# A nanobody against a glycosyltransferase family 28 C-terminal domain

The starting design was a nanobody (VHH) set against a helix and the adjoining loop of a glycosyltransferase family 28 C-terminal domain protein from Bacillota. All structures and binding effects here were computed, and none was tested experimentally.

Target: MIFVTVGTHEQQFNRLIKEVDRLKGEGFIQDEVFIQTGYSSYIPQYCEWEKIISYEKMNKLIEGSDVIITHGGPATFMGVFAKGKTPIVVPRQKNLESM

Starting design: QVQLVESGGGSVQAGGSLRLSCAASGYTSNIQAIAWFRQAPGKGDERVAVIIKEFGITNYADSVKGRFTISQDNAKNTVYLQMNSLKPEDTALYYCASKLRLSDDKTTTNWGQGTQVTVSS

The predicted pose of the binder on its target:
């Protein structure tokens, strides 16, 4: 399973979410994918998603995922490290403070 | 355009190893991902392994985890599939595909012709 989280920051992360969703839809990613979309406006078409998830669900997704992709908020980092895993951190997309 | 040419297929006994190559030529700088697929007789296509360049990750089908390794040599524009501990069920036509980003809203997929792998018991 692949878990993608952009956290709950007000910033838009549509490019990351869109890219993962397209790779899933076109068969390059065949694993189950769950995306926490936060404030991002893009709606995944091929991946499971929620805007905001509970602490319990976050922990289950981290524990159950071989790959964790994040923009790297400090709490998310520490939560993943506390479970003995290393997240893949995607560099922040350029924004108008809101892209 | 990107062109993909596979090589390294052949016949091997069970337990053996092969290394496949996927050489890319043309406009290679915008490749987002390169994947290996296989088609066994009478079965649909299976994605075997992928390098997703934008995220710097590799991913494998459960059927090949621990036995196959995907890697790349950017200087040669070549992606490899190292296949170890081969089983008869790994017998298939192996082919690579690339996902190329043309713009924010436009991508295209390029397919190789494939290389045959046959694993005898």
């Amino acid at each position: 399973m692949i878990f993608v989280t952009v956290g709950t920051h007000e910033q838009q992360f549509n490019r990351l979410i869109k890219e993962v969703d397209r790779l899933k839809g076109e068969g390059f990613i065949q694993d189950e994918v769950f995306i926490q979309t936060g404030y991002s406006s893009y709606i995944p078409q091929y991946c499971e998603w929620e805007k905001i998830i509970s602490y319990e669900k976050m922990n289950k997704l981290i524990e159950g995922s071989d790959v964790i992709i994040t923009h790297g908020g400090p709490a998310t980092f520490m939560g993943v490290f506390a479970k003995g895993k290393t997240p893949i951190v995607v560099p922040r997309q350029k924004n108008l403070e809101s892209m | 355009q990107v062109q993909l040419v596979e090589s390294g297929g052949g016949s091997v006994q069970a337990g053996g190893s092969l290394r496949l190559s996927c050489a890319a030529s043309g406009y290679t700088s915008n490749i987002q991902a390169i994947a290996w697929f296989r088609q066994a007789p009478g079965k649909g296509d299976e994605r075997v392994a992928v390098i997703i360049k934008e995220f710097g990750i590799t991913n494998y089908a459960d059927s090949v985890k621990g036995r196959f390794t995907i890697s790349q040599d950017n200087a040669k524009n070549t992606v490899y599939l190292q296949m170890n501990s081969l089983k008869p069920e790994d017998t298939a036509l192996y082919y690579c595909a690339s996902k190329l980003r043309l713009s924010d809203d436009k991508t295209t997929t390029n397919w190789g012709q494939g290389t045959q792998v046959t694993v005898s018991s």

Numbering runs sequentially along each chain, with no antibody scheme, and all mutations were in the binder.

The target's loop residue F28 lay among binder residues A33, A35, V50, K99 and T109, while framework residue R47 hydrogen-bonded to its backbone. In CDR2, I52, F55 and I57 covered a hydrophobic stretch of the target that included L16, V20, L23, I29, V67, I69, I88 and V90. CDR3 formed salt bridges with the target helix at E19, R22 and E26.

## Where the target's helix meets its loop

The first candidate combined S29D, E54I and K99I. Binder S29 had no stable contact, E54 sat near the target's like-charged E19, and K99 lay against F28 and E26, forming a salt bridge with the latter. Next to the starting design, this variant was predicted to bind better, and it became the working design. D29 made no stable contact either, I54 rested on E19, and I99 met L23, E26 and F28. Relief of charge repulsion and added hydrophobic contact may both have helped, but the mutations were not tested separately.

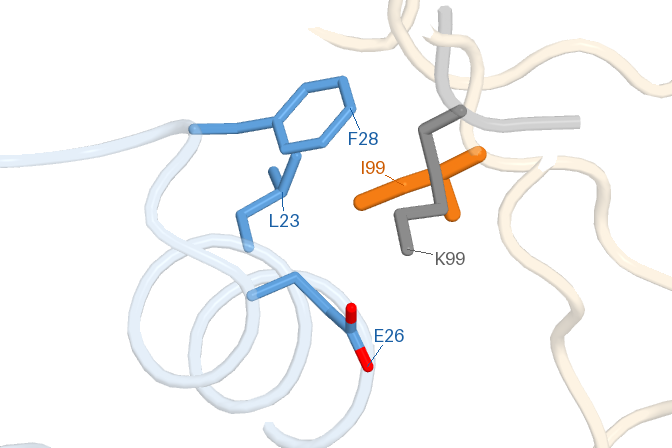
K99I beside target L23, E26 and F28, with the old side chain gray, the new one orange and target residues blue, as in the other close-ups. Only one of the repeated predictions is pictured each time, with dashes for its possible hydrogen bonds; the discussion ignores those that don't recur across predictions.

I52V shortened a CDR2 side chain that touched target L23 and I29. The binder was now expected to bind far less readily, and no reliable pose emerged. Valine is only one carbon smaller, which suggests that this hydrophobic spot needed isoleucine's full reach.

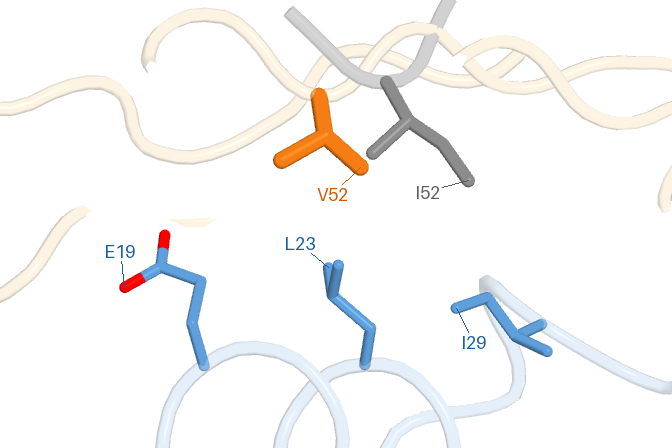
I52V with target E19, L23 and I29.

T109Y replaced a CDR3 threonine that hydrogen-bonded to target E26. The computed consequence for complex formation was a large loss. The binder could not be placed with confidence, perhaps because the ring was too bulky to preserve the threonine's close polar contact.

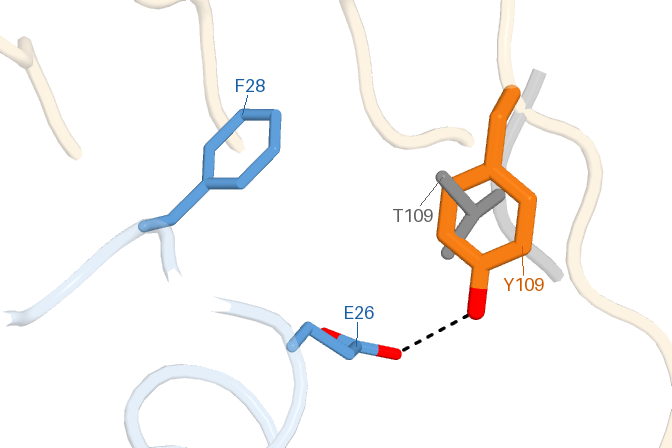
T109Y with target E26 and F28.

A35V, I99L and T109V came together. A35 had touched target F28, I99 had met L23, E26 and F28, and T109 had bonded to E26. Put simply, the trio was predicted to make the binder stick far less tightly. There was no dependable pose, and crowding near F28, altered shape at 99 or the missing hydroxyl at 109 could each have contributed.

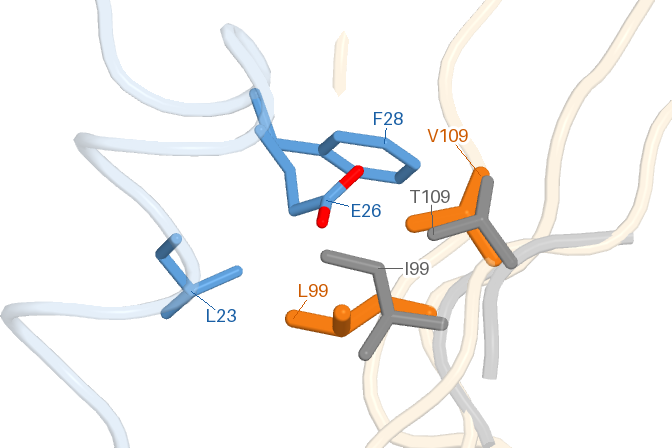
I99L and T109V, laid onto the earlier design's pose, with target L23, E26 and F28.

## Binder positions 99 and 35

I99V trimmed the isoleucine lying against target L23, E26 and F28. Next to the working design, the variant was predicted to bind about equally well, and it was not kept. V99 lost E26 but retained L23 and F28, suggesting that the hydrophobic contacts mattered more here.

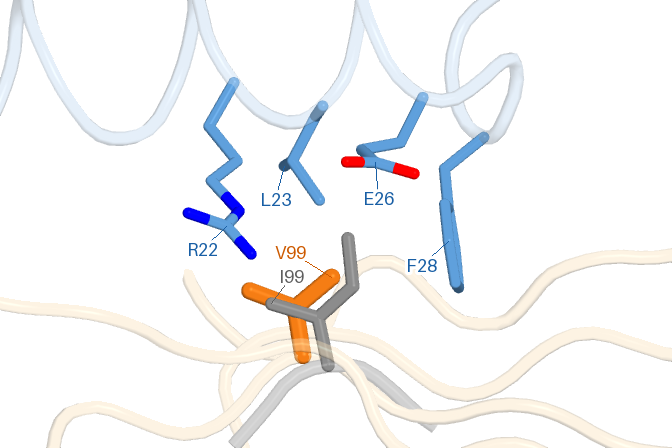
I99V with target R22, L23, E26 and F28.

I99F put an aromatic ring at the same spot between target L23, E26 and F28. The binder was now expected to bind less readily. Of those partners F99 kept only F28, and the pose shifted: binder A35 and F37 lost touch with F28, and R47 moved its hydrogen bond to the backbone of target G27. The ring probably took up too much room for the original seating.

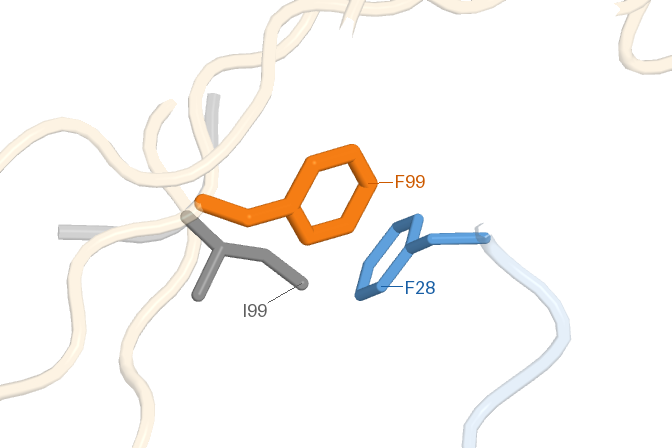
I99F with target F28, the old binder laid onto the new pose.

A35L enlarged a CDR1 alanine in contact with target F28. For complex formation, the modelled result was a large loss. No trustworthy pose was found, plausibly because leucine filled space that the target's ring needed.

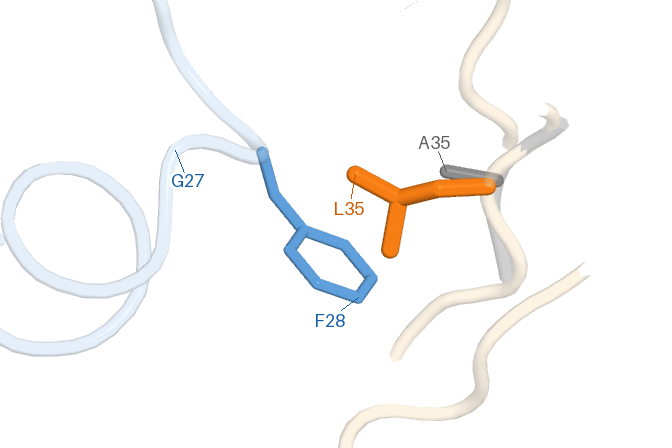
A35L, laid onto the earlier design's pose, with target G27 and F28.

## Along the target helix

I54F exchanged the isoleucine resting on target E19 for phenylalanine. In short, it was predicted to make the binder stick less tightly. F54 only grazed target L16, while binder I99 lost L23 and T107 lost R22. The larger side chain seems to have fitted poorly against the helix.

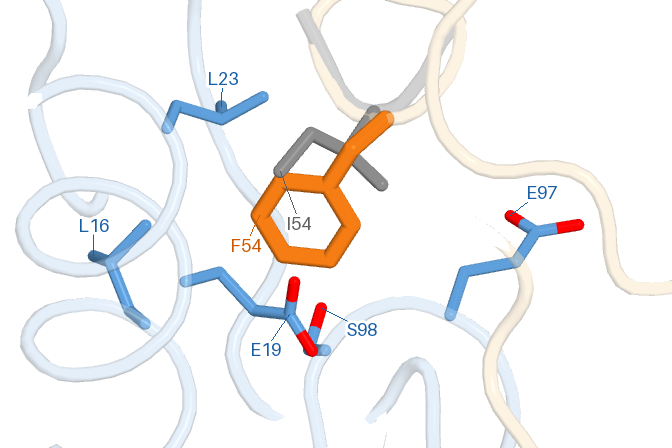
I54F with target L16, E19, L23, E97 and S98.

T107Y changed a CDR3 threonine that leaned on target R22. Compared with the working design, this variant was predicted to bind better, and it took over that role. Y107 lay along E19 and R22, hydrogen-bonded to E19 and made a backbone hydrogen bond with R22, although binder R101 lost its salt bridge to E19. Tyrosine likely suited this surface because its ring can cover the aliphatic stems of charged residues while its hydroxyl reaches a carboxylate.

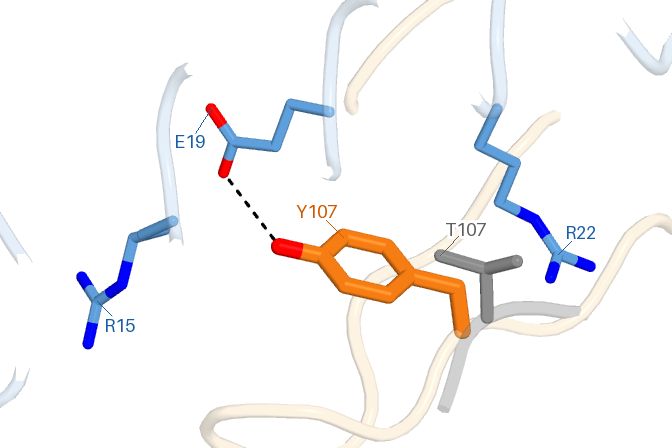
T107Y with target R15, E19 and R22.

T109W replaced a threonine that by now hydrogen-bonded to target R22 and touched F28. With it, the binder was expected to bind far less readily, and its placement was uncertain. As with tyrosine, a large aromatic group probably did not fit at this junction of helix and loop.

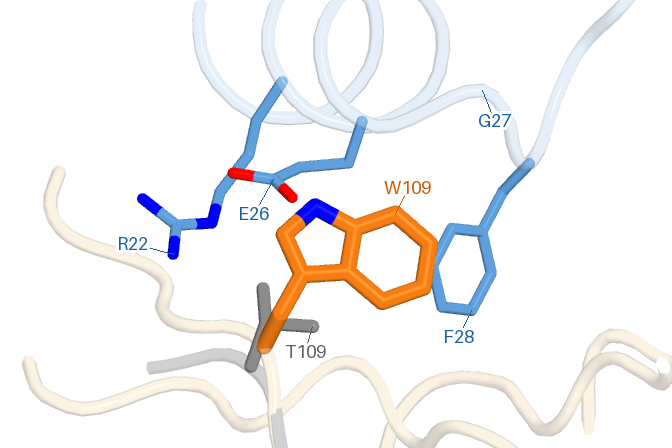
T109W, laid onto the earlier design's pose, with target R22, E26, G27 and F28.

The next candidate carried Q32L, I54V and Y107T. Binder Q32 had only brushed target E19, I54 had rested on it, and Y107 had engaged both E19 and R22. The computed effect on complex formation was about nil, so the working design stayed. L32 settled against E19, V54 hardly reached it, T107 hydrogen-bonded to R22, and binder R101 regained its salt bridge with E19. Gains may have offset the loss of tyrosine, though the individual effects could not be separated.

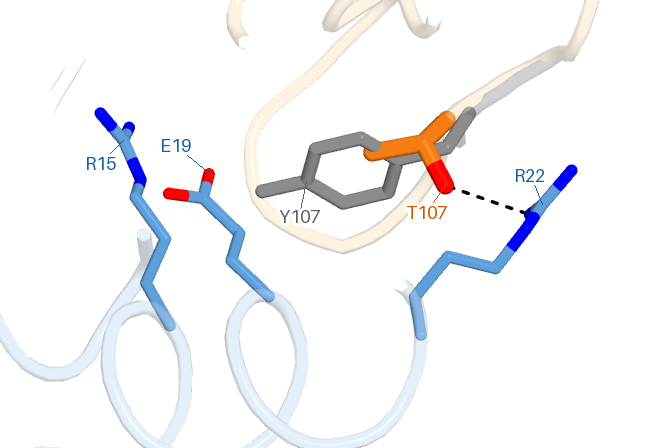
Y107T with target R15, E19 and R22.

## The alanines around target F28

A97I enlarged an alanine at the base of CDR3 that touched target F28 in the working design. Put simply, it was predicted to make the binder stick far less tightly. No convincing pose remained, and the branched side chain probably intruded on the space for F28.

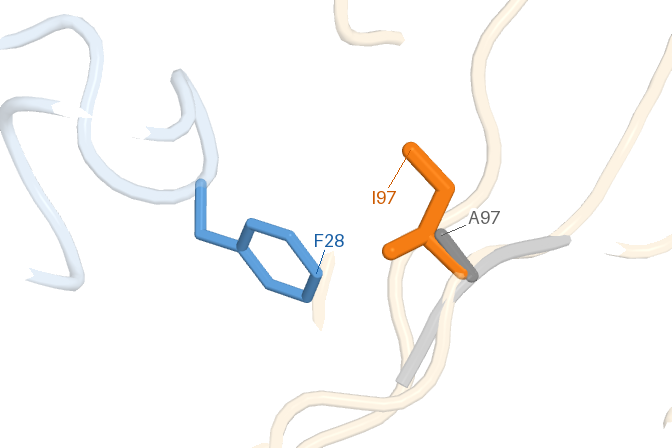
A97I, laid onto the earlier design's pose, with target F28.

A33S added a hydroxyl to another alanine bordering target F28. Next to the working design, the variant was predicted to bind worse. S33 still touched F28, so the contacts did not explain the drop, though a polar group may be costly in such nonpolar surroundings.

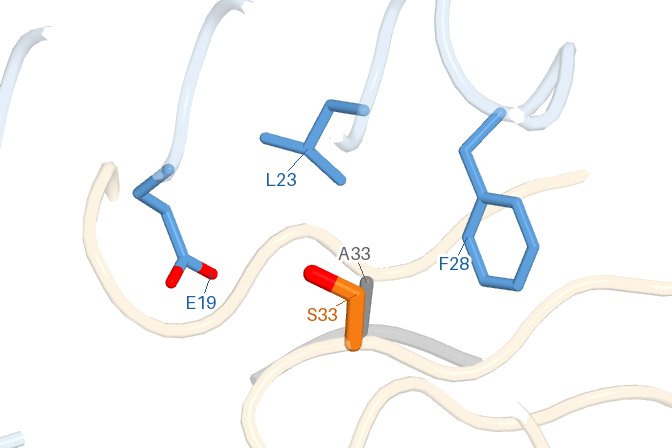
A33S with target E19, L23 and F28.

A97F placed a ring where the alanine's methyl group met target F28. The binder was now expected to bind far less readily, and modelling gave no credible pose. Aromatic rings can stack favorably, but this result and that of A97I suggested there was no room.

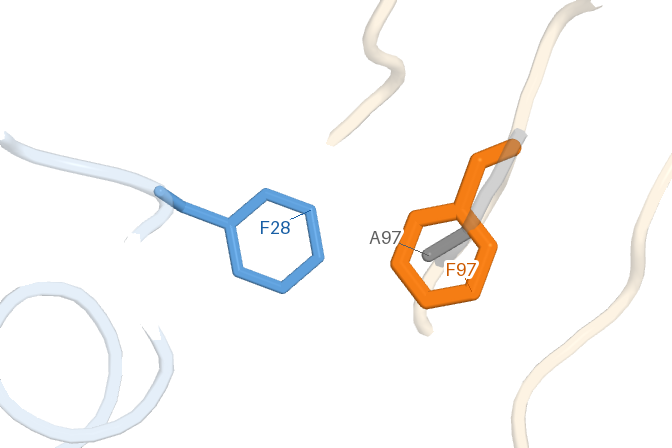
A97F with target F28.

## CDR1 and the rim of the interface

Q32I replaced the CDR1 glutamine that made only glancing contact with target E19. The predicted consequence for complex formation was a gain, and the mutation joined the working design. I32 lay against E19, and binder R101 recovered its salt bridge to that residue. Meanwhile I54 lost E19, A97 lost F28, and Y107 lost its backbone bond to R22. Isoleucine may have covered the glutamate's stem while leaving its charge available to R101.

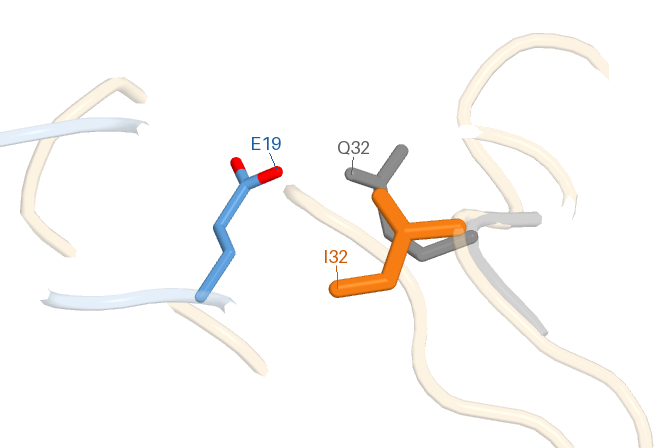
Q32I with target E19.

A35K brought a long, charged side chain to the alanine site beside target F28. In plain terms, it was predicted to make the binder stick far less tightly. The complex had no reliable pose. Burying a charge may have hurt, but the similar result with leucine pointed to size as a shared cause.

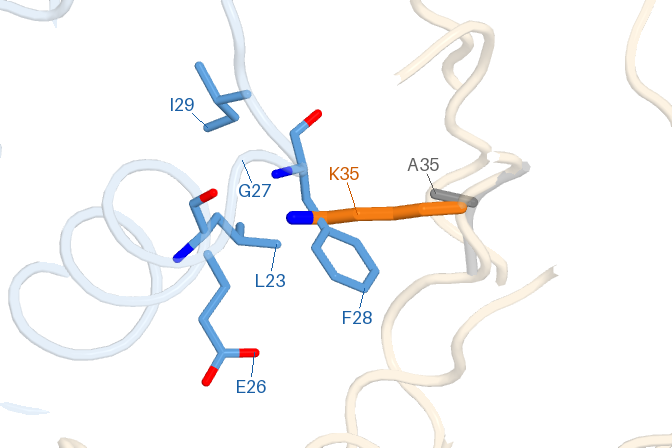
A35K, laid onto the earlier design's pose, with target L23, E26, G27, F28 and I29.

N59S, S103N and T108V were combined. Binder N59 had hydrogen-bonded to target D31, S103 had no lasting contact, and T108 had skimmed R22. Against the working design, the variant was predicted to bind about equally well, and it was not adopted. S59 only brushed D31, N103 still had no lasting partner, and V108 skimmed R22 as before. The bond to D31 may have been dispensable, or its loss offset as binder A97 met F28 and T109 lay against E26.

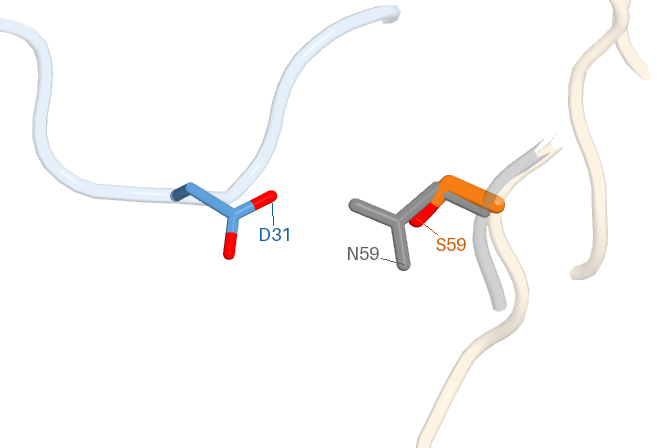
N59S with target D31.

## What the predictions favor against this target

The best design overall carried S29D, Q32I, E54I, K99I and T107Y. It was predicted to bind far better than the start, with moderate confidence in its modelled interface.

Final design: QVQLVESGGGSVQAGGSLRLSCAASGYTDNIIAIAWFRQAPGKGDERVAVIIKIFGITNYADSVKGRFTISQDNAKNTVYLQMNSLKPEDTALYYCASILRLSDDKYTTNWGQGTQVTVSS

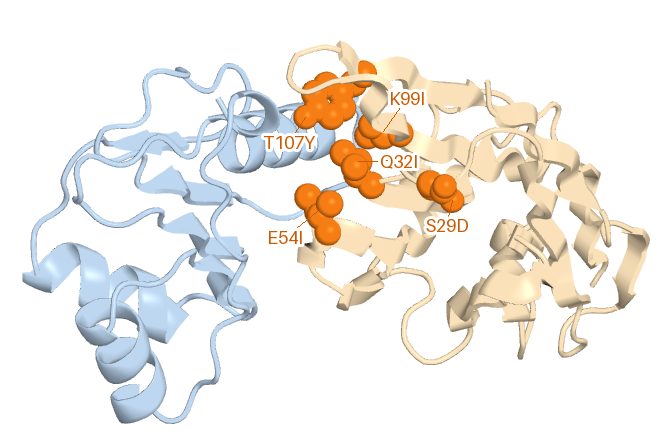
The whole final complex, target pale blue and binder pale orange, with side chains that differ from the start as orange spheres.

The predictions favored a snug, nonpolar pocket for target F28, lined by binder A33, A35, F37, V50 and I99, with R47 holding the target backbone. Position 99 suited isoleucine or valine, and alanine was preferred at 33, 35 and 97. Threonine at 109 linked this pocket to target R22 and E26.

On the neighboring hydrophobic surface, the models favored isoleucine at binder position 52. F55 and I57 covered much of that surface, though neither was varied. Around target E19 and R22, they favored isoleucine at 32 and tyrosine at 107, with R101, D104 and D105 supplying salt bridges to E19, R15 and K18, respectively. Isoleucine at 54 was carried along but never isolated against the original glutamate.

The changes to avoid, by these predictions, were added bulk at 35, 97 or 109, phenylalanine at 54 or 99, a hydroxyl at 33 and a shorter side chain at 52.